# Mutating a minibinder against a DUF3085 domain-containing protein

The target is a DUF3085 domain-containing protein from Myxococcia.

Target sequence: MIKATDIADGIVLHLDPDELEAGGGRCSASGAGRVQGSHFFVCIASDERSGNWVPLFSAPGPGRELVPNEAKSGHPRWCESATWYPSDQVWQAPHAAAIAAAIAGGDLSGAGVRNALSEAGVDLIYAAALG

Starting minibinder: MREALDDFLDADRAYRRAGPDERRAAHDEALAAMERLYRAAERARGELPPSVVRVVRLTVLDLLVIRDDPGADEVWAEASERLRRLR

Predicted complex (target, then binder):
């Protein structure tokens, strides 16, 4: 089970965004732009209390760029799938909210496998979020 | 980067002290100062301790997320306190 001390820049979790909000998470997007349903999210900034997360999508779209697979590590379901990052949606959440959202989102990594994105991959997504 | 940090902290102080007629303008100025701080820190990334860059990155994203949410005073206060500790 994920603990707050496991959350650091680059961790990738499968999160339920409704649970993320219920736990106190906040999203920069509103209405139809806000992610629906459980998705992979990557932590792109964090400290001991909270993190900033970006949802990742399984389809291309306006303002979306492909996550380089060479930046991924972990389970093949994460590493080998095509995923896209947006430039217009960031979340802020306490670690307890992220943990609850991960439990509700389900484990798509398999036992003992930690999905992640490299520092270079995090930098790409961070730069996109800030324009 | 130190000048940009001082500018943000001055703008944050002005925002926290602003009366109702000045509050929106002071908020906008604090966000603009934060953007300048972010860009200064990113330009200096090879010269700054990684922990300083990380604190600035976290703070910028926190303020971006809450910029249109008037009920997020706690996130703002924590973000600005993080930056104050860098002085």
């Amino acid at each position: 089970m994920i603990k707050a001390t496991d959350i650091a820049d680059g961790i990738v979790l499968h999160l339920d965004p409704d649970e993320l909000e219920a736990g106190g998470g906040r999203c920069s997007a509103s209405g139809a732009g806000r992610v629906q349903g459980s998705h992979f999210f990557v932590c792109i900034a964090s400290d001991e209390r909270s993190g900033n997360w970006v949802p990742l999508f399984s389809a291309p779209g306006p303002g979306r760029e492909l996550v380089p697979n060479e930046a991924k590590s972990g389970h093949p379901r994460w590493c080998e799938s095509a995923t896209w990052y947006p430039s217009d949606q960031v979340w802020q959440a306490p670690h307890a909210a992220a943990i609850a959202a991960a439990i509700a989102g389900g484990d798509l990594s398999g036992a003992g496998v930690r999905n992640a994105l490299s520092e270079a991959g995090v930098d790409l997504i961070y730069a996109a979020a800030l324009g | 980067m130190r000048e940009a940090l001082d500018d943000f902290l001055d703008a944050d102080r002005a925002y926290r002290r602003a009366g109702p007629d000045e509050r929106r303008a002071a908020h906008d100025e604090a966000l603009a100062a934060m953007e300048r701080l972010y860009r200064a820190a990113e330009r200096a990334r090879g010269e700054l301790p990684p922990s300083v860059v990380r604190v600035v990155r976290l703070t910028v994203l926190d303020l971006l997320v809450i910029r249109d949410d008037p009920g997020a005073d706690e996130v703002w206060a924590e973000a600005s306190e993080r930056l104050r500790r860098l002085r």

All structures and binding effects here are computed predictions, and none has been checked by experiment.

## E74D

E74D was predicted to be advantageous. Glu74, in the binder's fourth helix, had made no lasting contact with the target, whereas Asp74 formed a salt bridge with target Arg26. The charge was unchanged, so the shorter side chain probably just held its carboxylate in a better spot. This mutant became the incumbent.

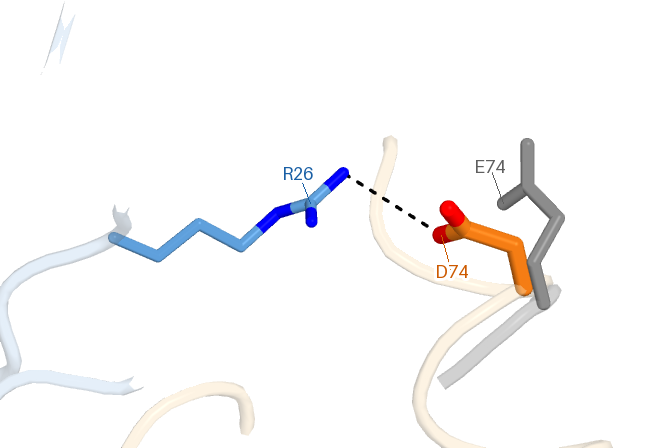
E74D beside target Arg26, with the old side chain in gray, the new one in orange and target residues in blue. In every panel, a dashed line is a polar contact in that particular model; the text counts only contacts that most of the models share.

## R82A

The prediction for R82A was severely damaging. Arg82, further along helix 4, had paired with target Asp47, and alanine had neither the reach nor the charge to do so. A new hydrogen bond from binder Arg54 to the backbone of target Ser46 did not compensate, which suggested that the salt bridge mattered. Arg82 stayed.

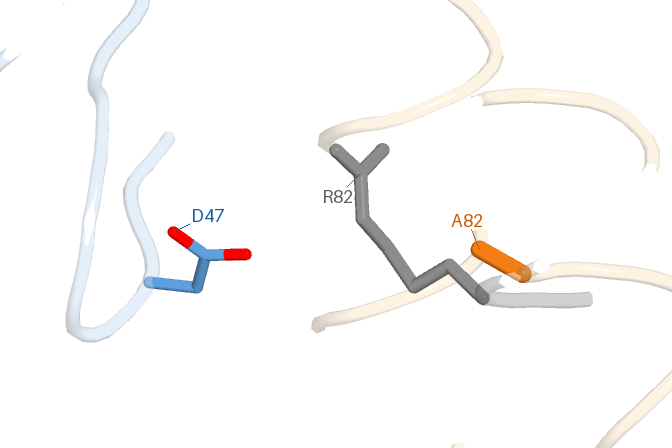
R82A with target Asp47.

## D62A

D62A was also predicted to be highly damaging. Asp62 in helix 3 had hydrogen-bonded to target Asn52, while alanine only grazed Asn52 and Gln92. Binder Asp74 lost its salt bridge too, so the hydrogen bond may have helped to seat the neighboring helix. The mutation was dropped.

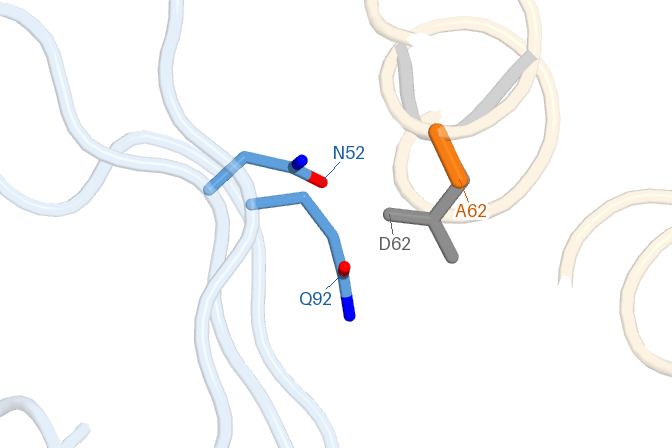
D62A with target Asn52 and Gln92.

## A72R

A72R came out as strongly damaging in the prediction. Ala72, in the loop before helix 4, had rested against target Arg26. Arginine kept that contact but brought two positive charges together, a likely source of repulsion. The incumbent was unchanged.

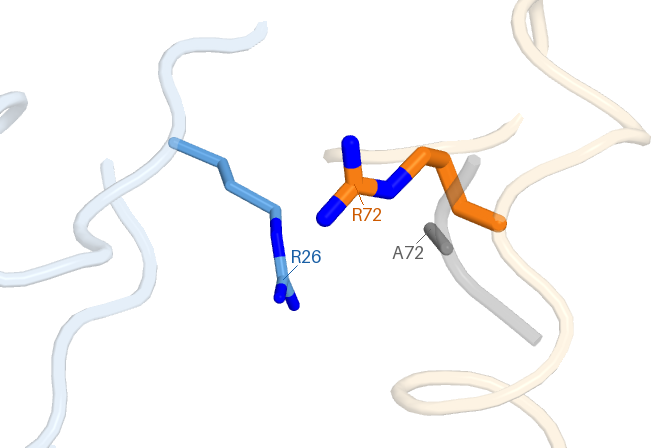
A72R with target Arg26.

## L58V and G71P

Together, L58V and G71P were predicted to be very damaging, and neither was kept. In helix 3, Val58 still touched target Ala45, Ser46 and Asp47, as leucine had. In the loop, Gly71 had made a backbone hydrogen bond to target Arg26, which vanished with proline, as did the Asp74 salt bridge. Proline's restricted backbone may have reshaped the loop, but the two effects could not be separated.

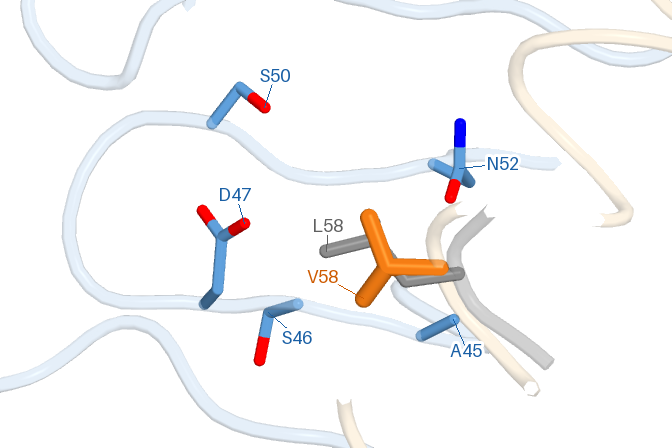
L58V with target Ala45, Ser46, Asp47, Ser50 and Asn52.

## V65I and R82G

The pairing of V65I with R82G was predicted to be heavily damaging. Val65 in helix 3 had nestled among target Arg26, Cys27, Val90, Trp91 and Gln92, and isoleucine kept all but Cys27. Gly82 gave up the bridge to target Asp47. Since removing Arg82 alone had already been costly, this rejected mutant said little about isoleucine.

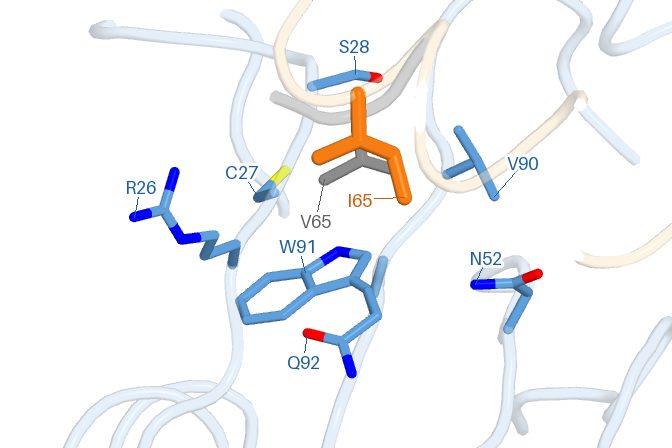
V65I with target Arg26, Cys27, Ser28, Asn52, Val90, Trp91 and Gln92.

## A72E

A72E was predicted to be severely damaging. Glutamate kept alanine's contact with target Arg26 and added a salt bridge, but binder Asp69 and Asp74 both lost theirs to that same arginine. The new carboxylate apparently displaced better partners. With both charges having fared badly here, the small Ala72 stayed.

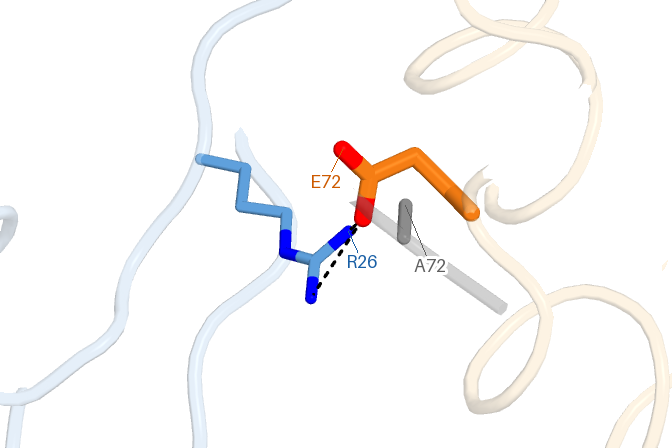
A72E with target Arg26.

## V75Y

Modeling marked V75Y as highly damaging. Val75 in helix 4 had lain against target Arg26 and Gln92, but tyrosine touched only Arg26. The salt bridges from binder Asp74 and Arg82 both broke, as though the bulky ring had pushed the helix out of place. Valine was retained.

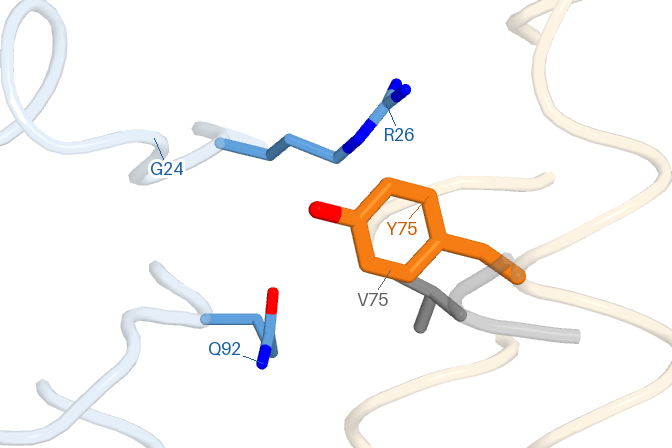
V75Y with target Gly24, Arg26 and Gln92.

## L58V and A72P

L58V combined with A72P was predicted to be damaging, though less so than the earlier L58V pair. Val58 still reached target Ala45 and Ser46 but no longer Asp47. Pro72 lost alanine's contact with target Arg26, and the Asp74 bridge disappeared again. Either mutation could have been responsible, and both were discarded.

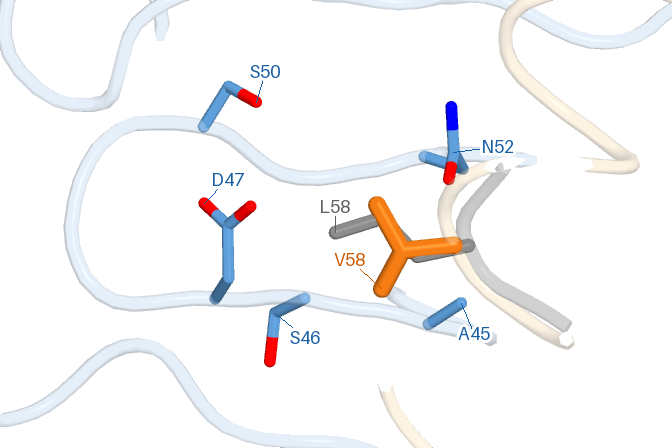
L58V with target Ala45, Ser46, Asp47, Ser50 and Asn52.

## L58H

L58H was predicted to be advantageous. Histidine preserved leucine's contacts with target Ala45, Ser46 and Asp47 and added a hydrogen bond to Ser50. This patch is largely polar, so a ring able to both pack and hydrogen-bond plausibly suited it better than a pure hydrocarbon. The new incumbent carried E74D and L58H.

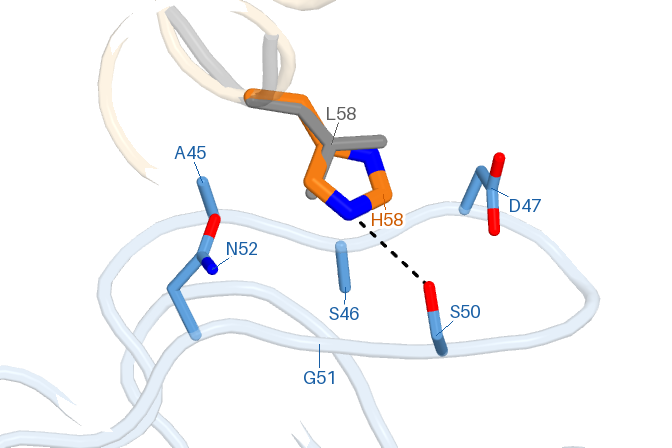
L58H with target Ala45, Ser46, Asp47, Ser50, Gly51 and Asn52.

## R39F and R57S

For R39F with R57S, the predicted effect was strongly damaging. Position 39 in helix 2 did not engage the target with either side chain. Arg57 in helix 3 had bridged to target Asp123 and leaned on Tyr126; serine touched and hydrogen-bonded to Tyr126 but lost the charge pair. That loss was the likelier cause, although R39F was never tested alone. Neither was adopted.

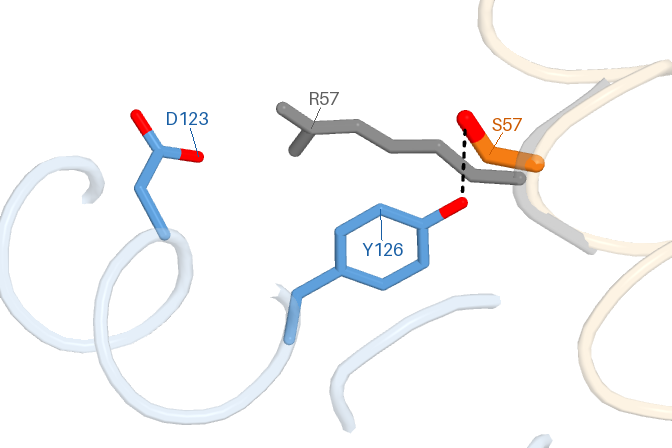
R57S with target Asp123 and Tyr126.

## V65F

V65F was predicted to be very damaging. Phenylalanine kept target Arg26 and Cys27 and reached Ser28, but left valine's partners Val90, Trp91 and Gln92. Binder Val60 and Leu61 also came away from target Leu130. The ring was probably too large for the site and shifted helix 3, so Val65 stayed.

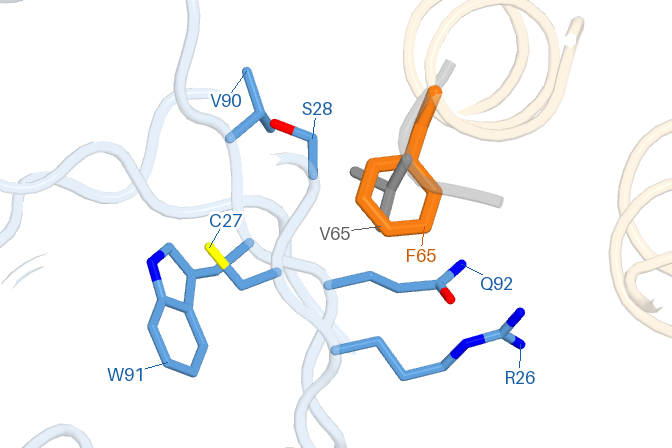
V65F with target Arg26, Cys27, Ser28, Val90, Trp91 and Gln92.

## G71Y and R82I

The double mutant G71Y and R82I was predicted to be severely damaging. Gly71 had only brushed target Arg26 in this incumbent, and tyrosine found no stable partner. Ile82 lost the bridge to target Asp47, while binder Asp74 and Val75 let go of Arg26. The result matched the earlier Arg82 replacements, leaving tyrosine's share unknown. The pair was rejected.

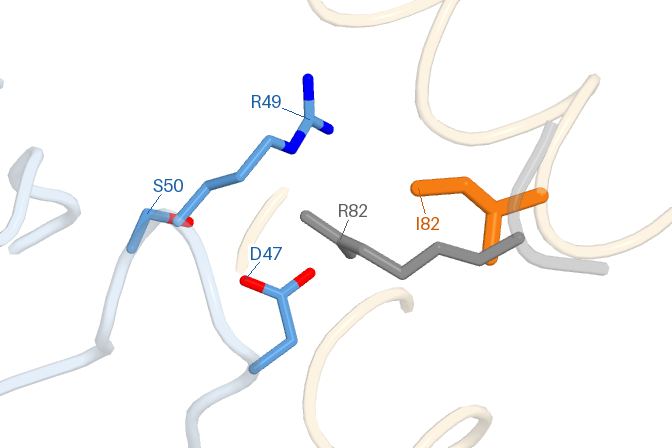
R82I with target Asp47, Arg49 and Ser50.

## D74Q and R82N

D74Q plus R82N was predicted to be damaging. These neutral amides removed the helix 4 salt bridges to target Arg26 and Asp47, with Asn82 only skimming the latter. Binder Glu78 also lost target Arg49. New contacts from binder His58 to target Gly51 and Asn52 may have softened the cost, but the incumbent stood.

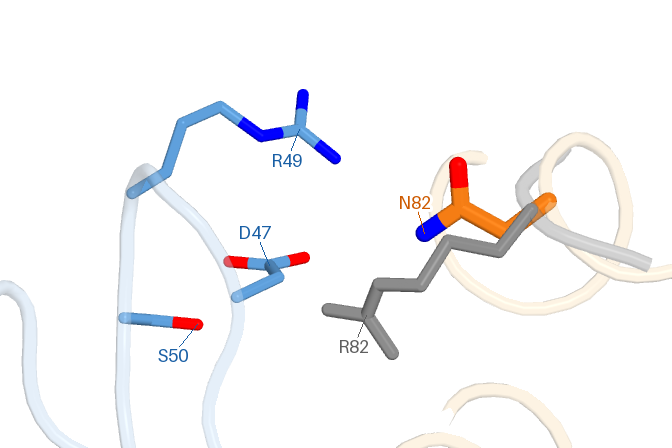
R82N with target Asp47, Arg49 and Ser50.

## A4L and D68N

A4L with D68N was predicted to be advantageous. Neither position 4 in helix 1 nor position 68 in the loop held a contact with the target, before or after. Elsewhere, binder Glu42 gained packing and a hydrogen bond with target Tyr126. Any benefit was presumably indirect and could not be assigned to either mutation. Both joined the incumbent.

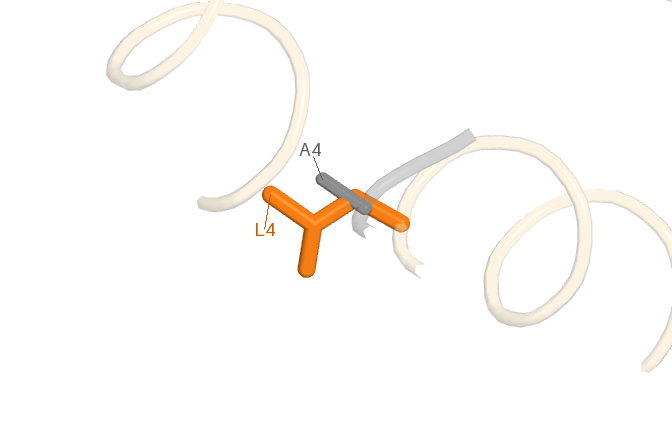
A4L, with no target residue near enough to be drawn.

## M34L

M34L was predicted to be damaging and was not kept. Neither methionine nor leucine at this helix 2 position engaged the target. Binder Glu42 and Val60 lost target Tyr126, despite gains elsewhere, including a bridge from binder Arg45 to target Glu119. A shift in the binder's own packing was possible, but the contacts left the cause unclear.

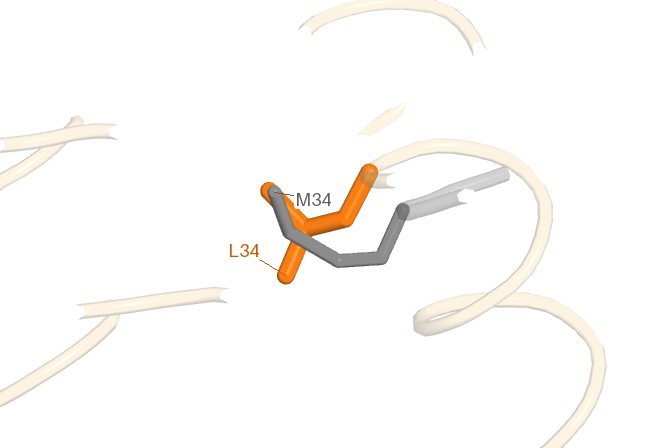
M34L, with no target residue in drawing range.

## What the predictions favor for this target

The best design carried A4L, L58H, D68N and E74D. It was predicted to be far better than the start, with a confidently modeled interface.

Final minibinder: MRELLDDFLDADRAYRRAGPDERRAAHDEALAAMERLYRAAERARGELPPSVVRVVRHTVLDLLVIRNDPGADDVWAEASERLRRLR

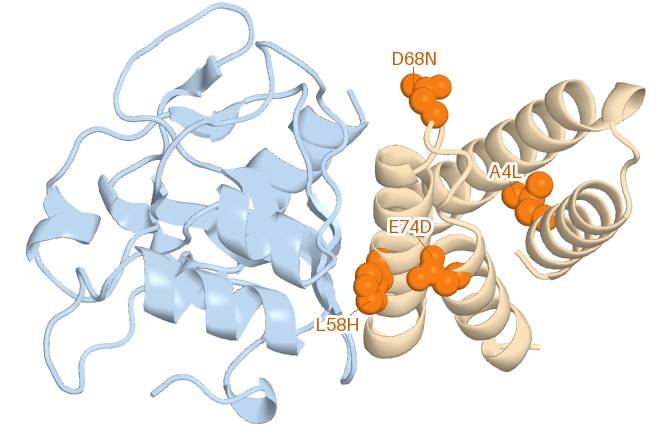
The final complex, with the target in pale blue, the binder in pale orange and side chains that differ from the start as orange spheres.

The predictions favor a compact hydrophobic center on helix 3. Binder Val60 and Leu61 covered target Tyr126 and Leu130, Leu64 met target Val90, and Val65 fitted beside Val90, Trp91 and Gln92. Along the same helix, the models favor histidine at 58 for target Ser50 and aspartate at 62 for target Asn52. From helix 2, Tyr38 touched target Leu130 and Glu42 engaged Tyr126.

Around that center, they favor matched charges: binder Asp69 and Asp74 for target Arg26, Glu78 for Arg49, Arg82 for Asp47, and Arg45 and Arg57 for Asp123. Mutations tested alone supported Asp74 and Arg82 most directly, while several other pairings were never changed.

The predictions argue against aromatic bulk at binder positions 65 and 75, a long charged residue at 72, and giving up Asp62 or Arg82. Loop prolines and the loss of Arg57 also looked unfavorable, though only in double mutants. Above all, they favor leaving the arrangement around target Arg26 intact, since even a new salt bridge there was predicted to be damaging when existing ones were lost.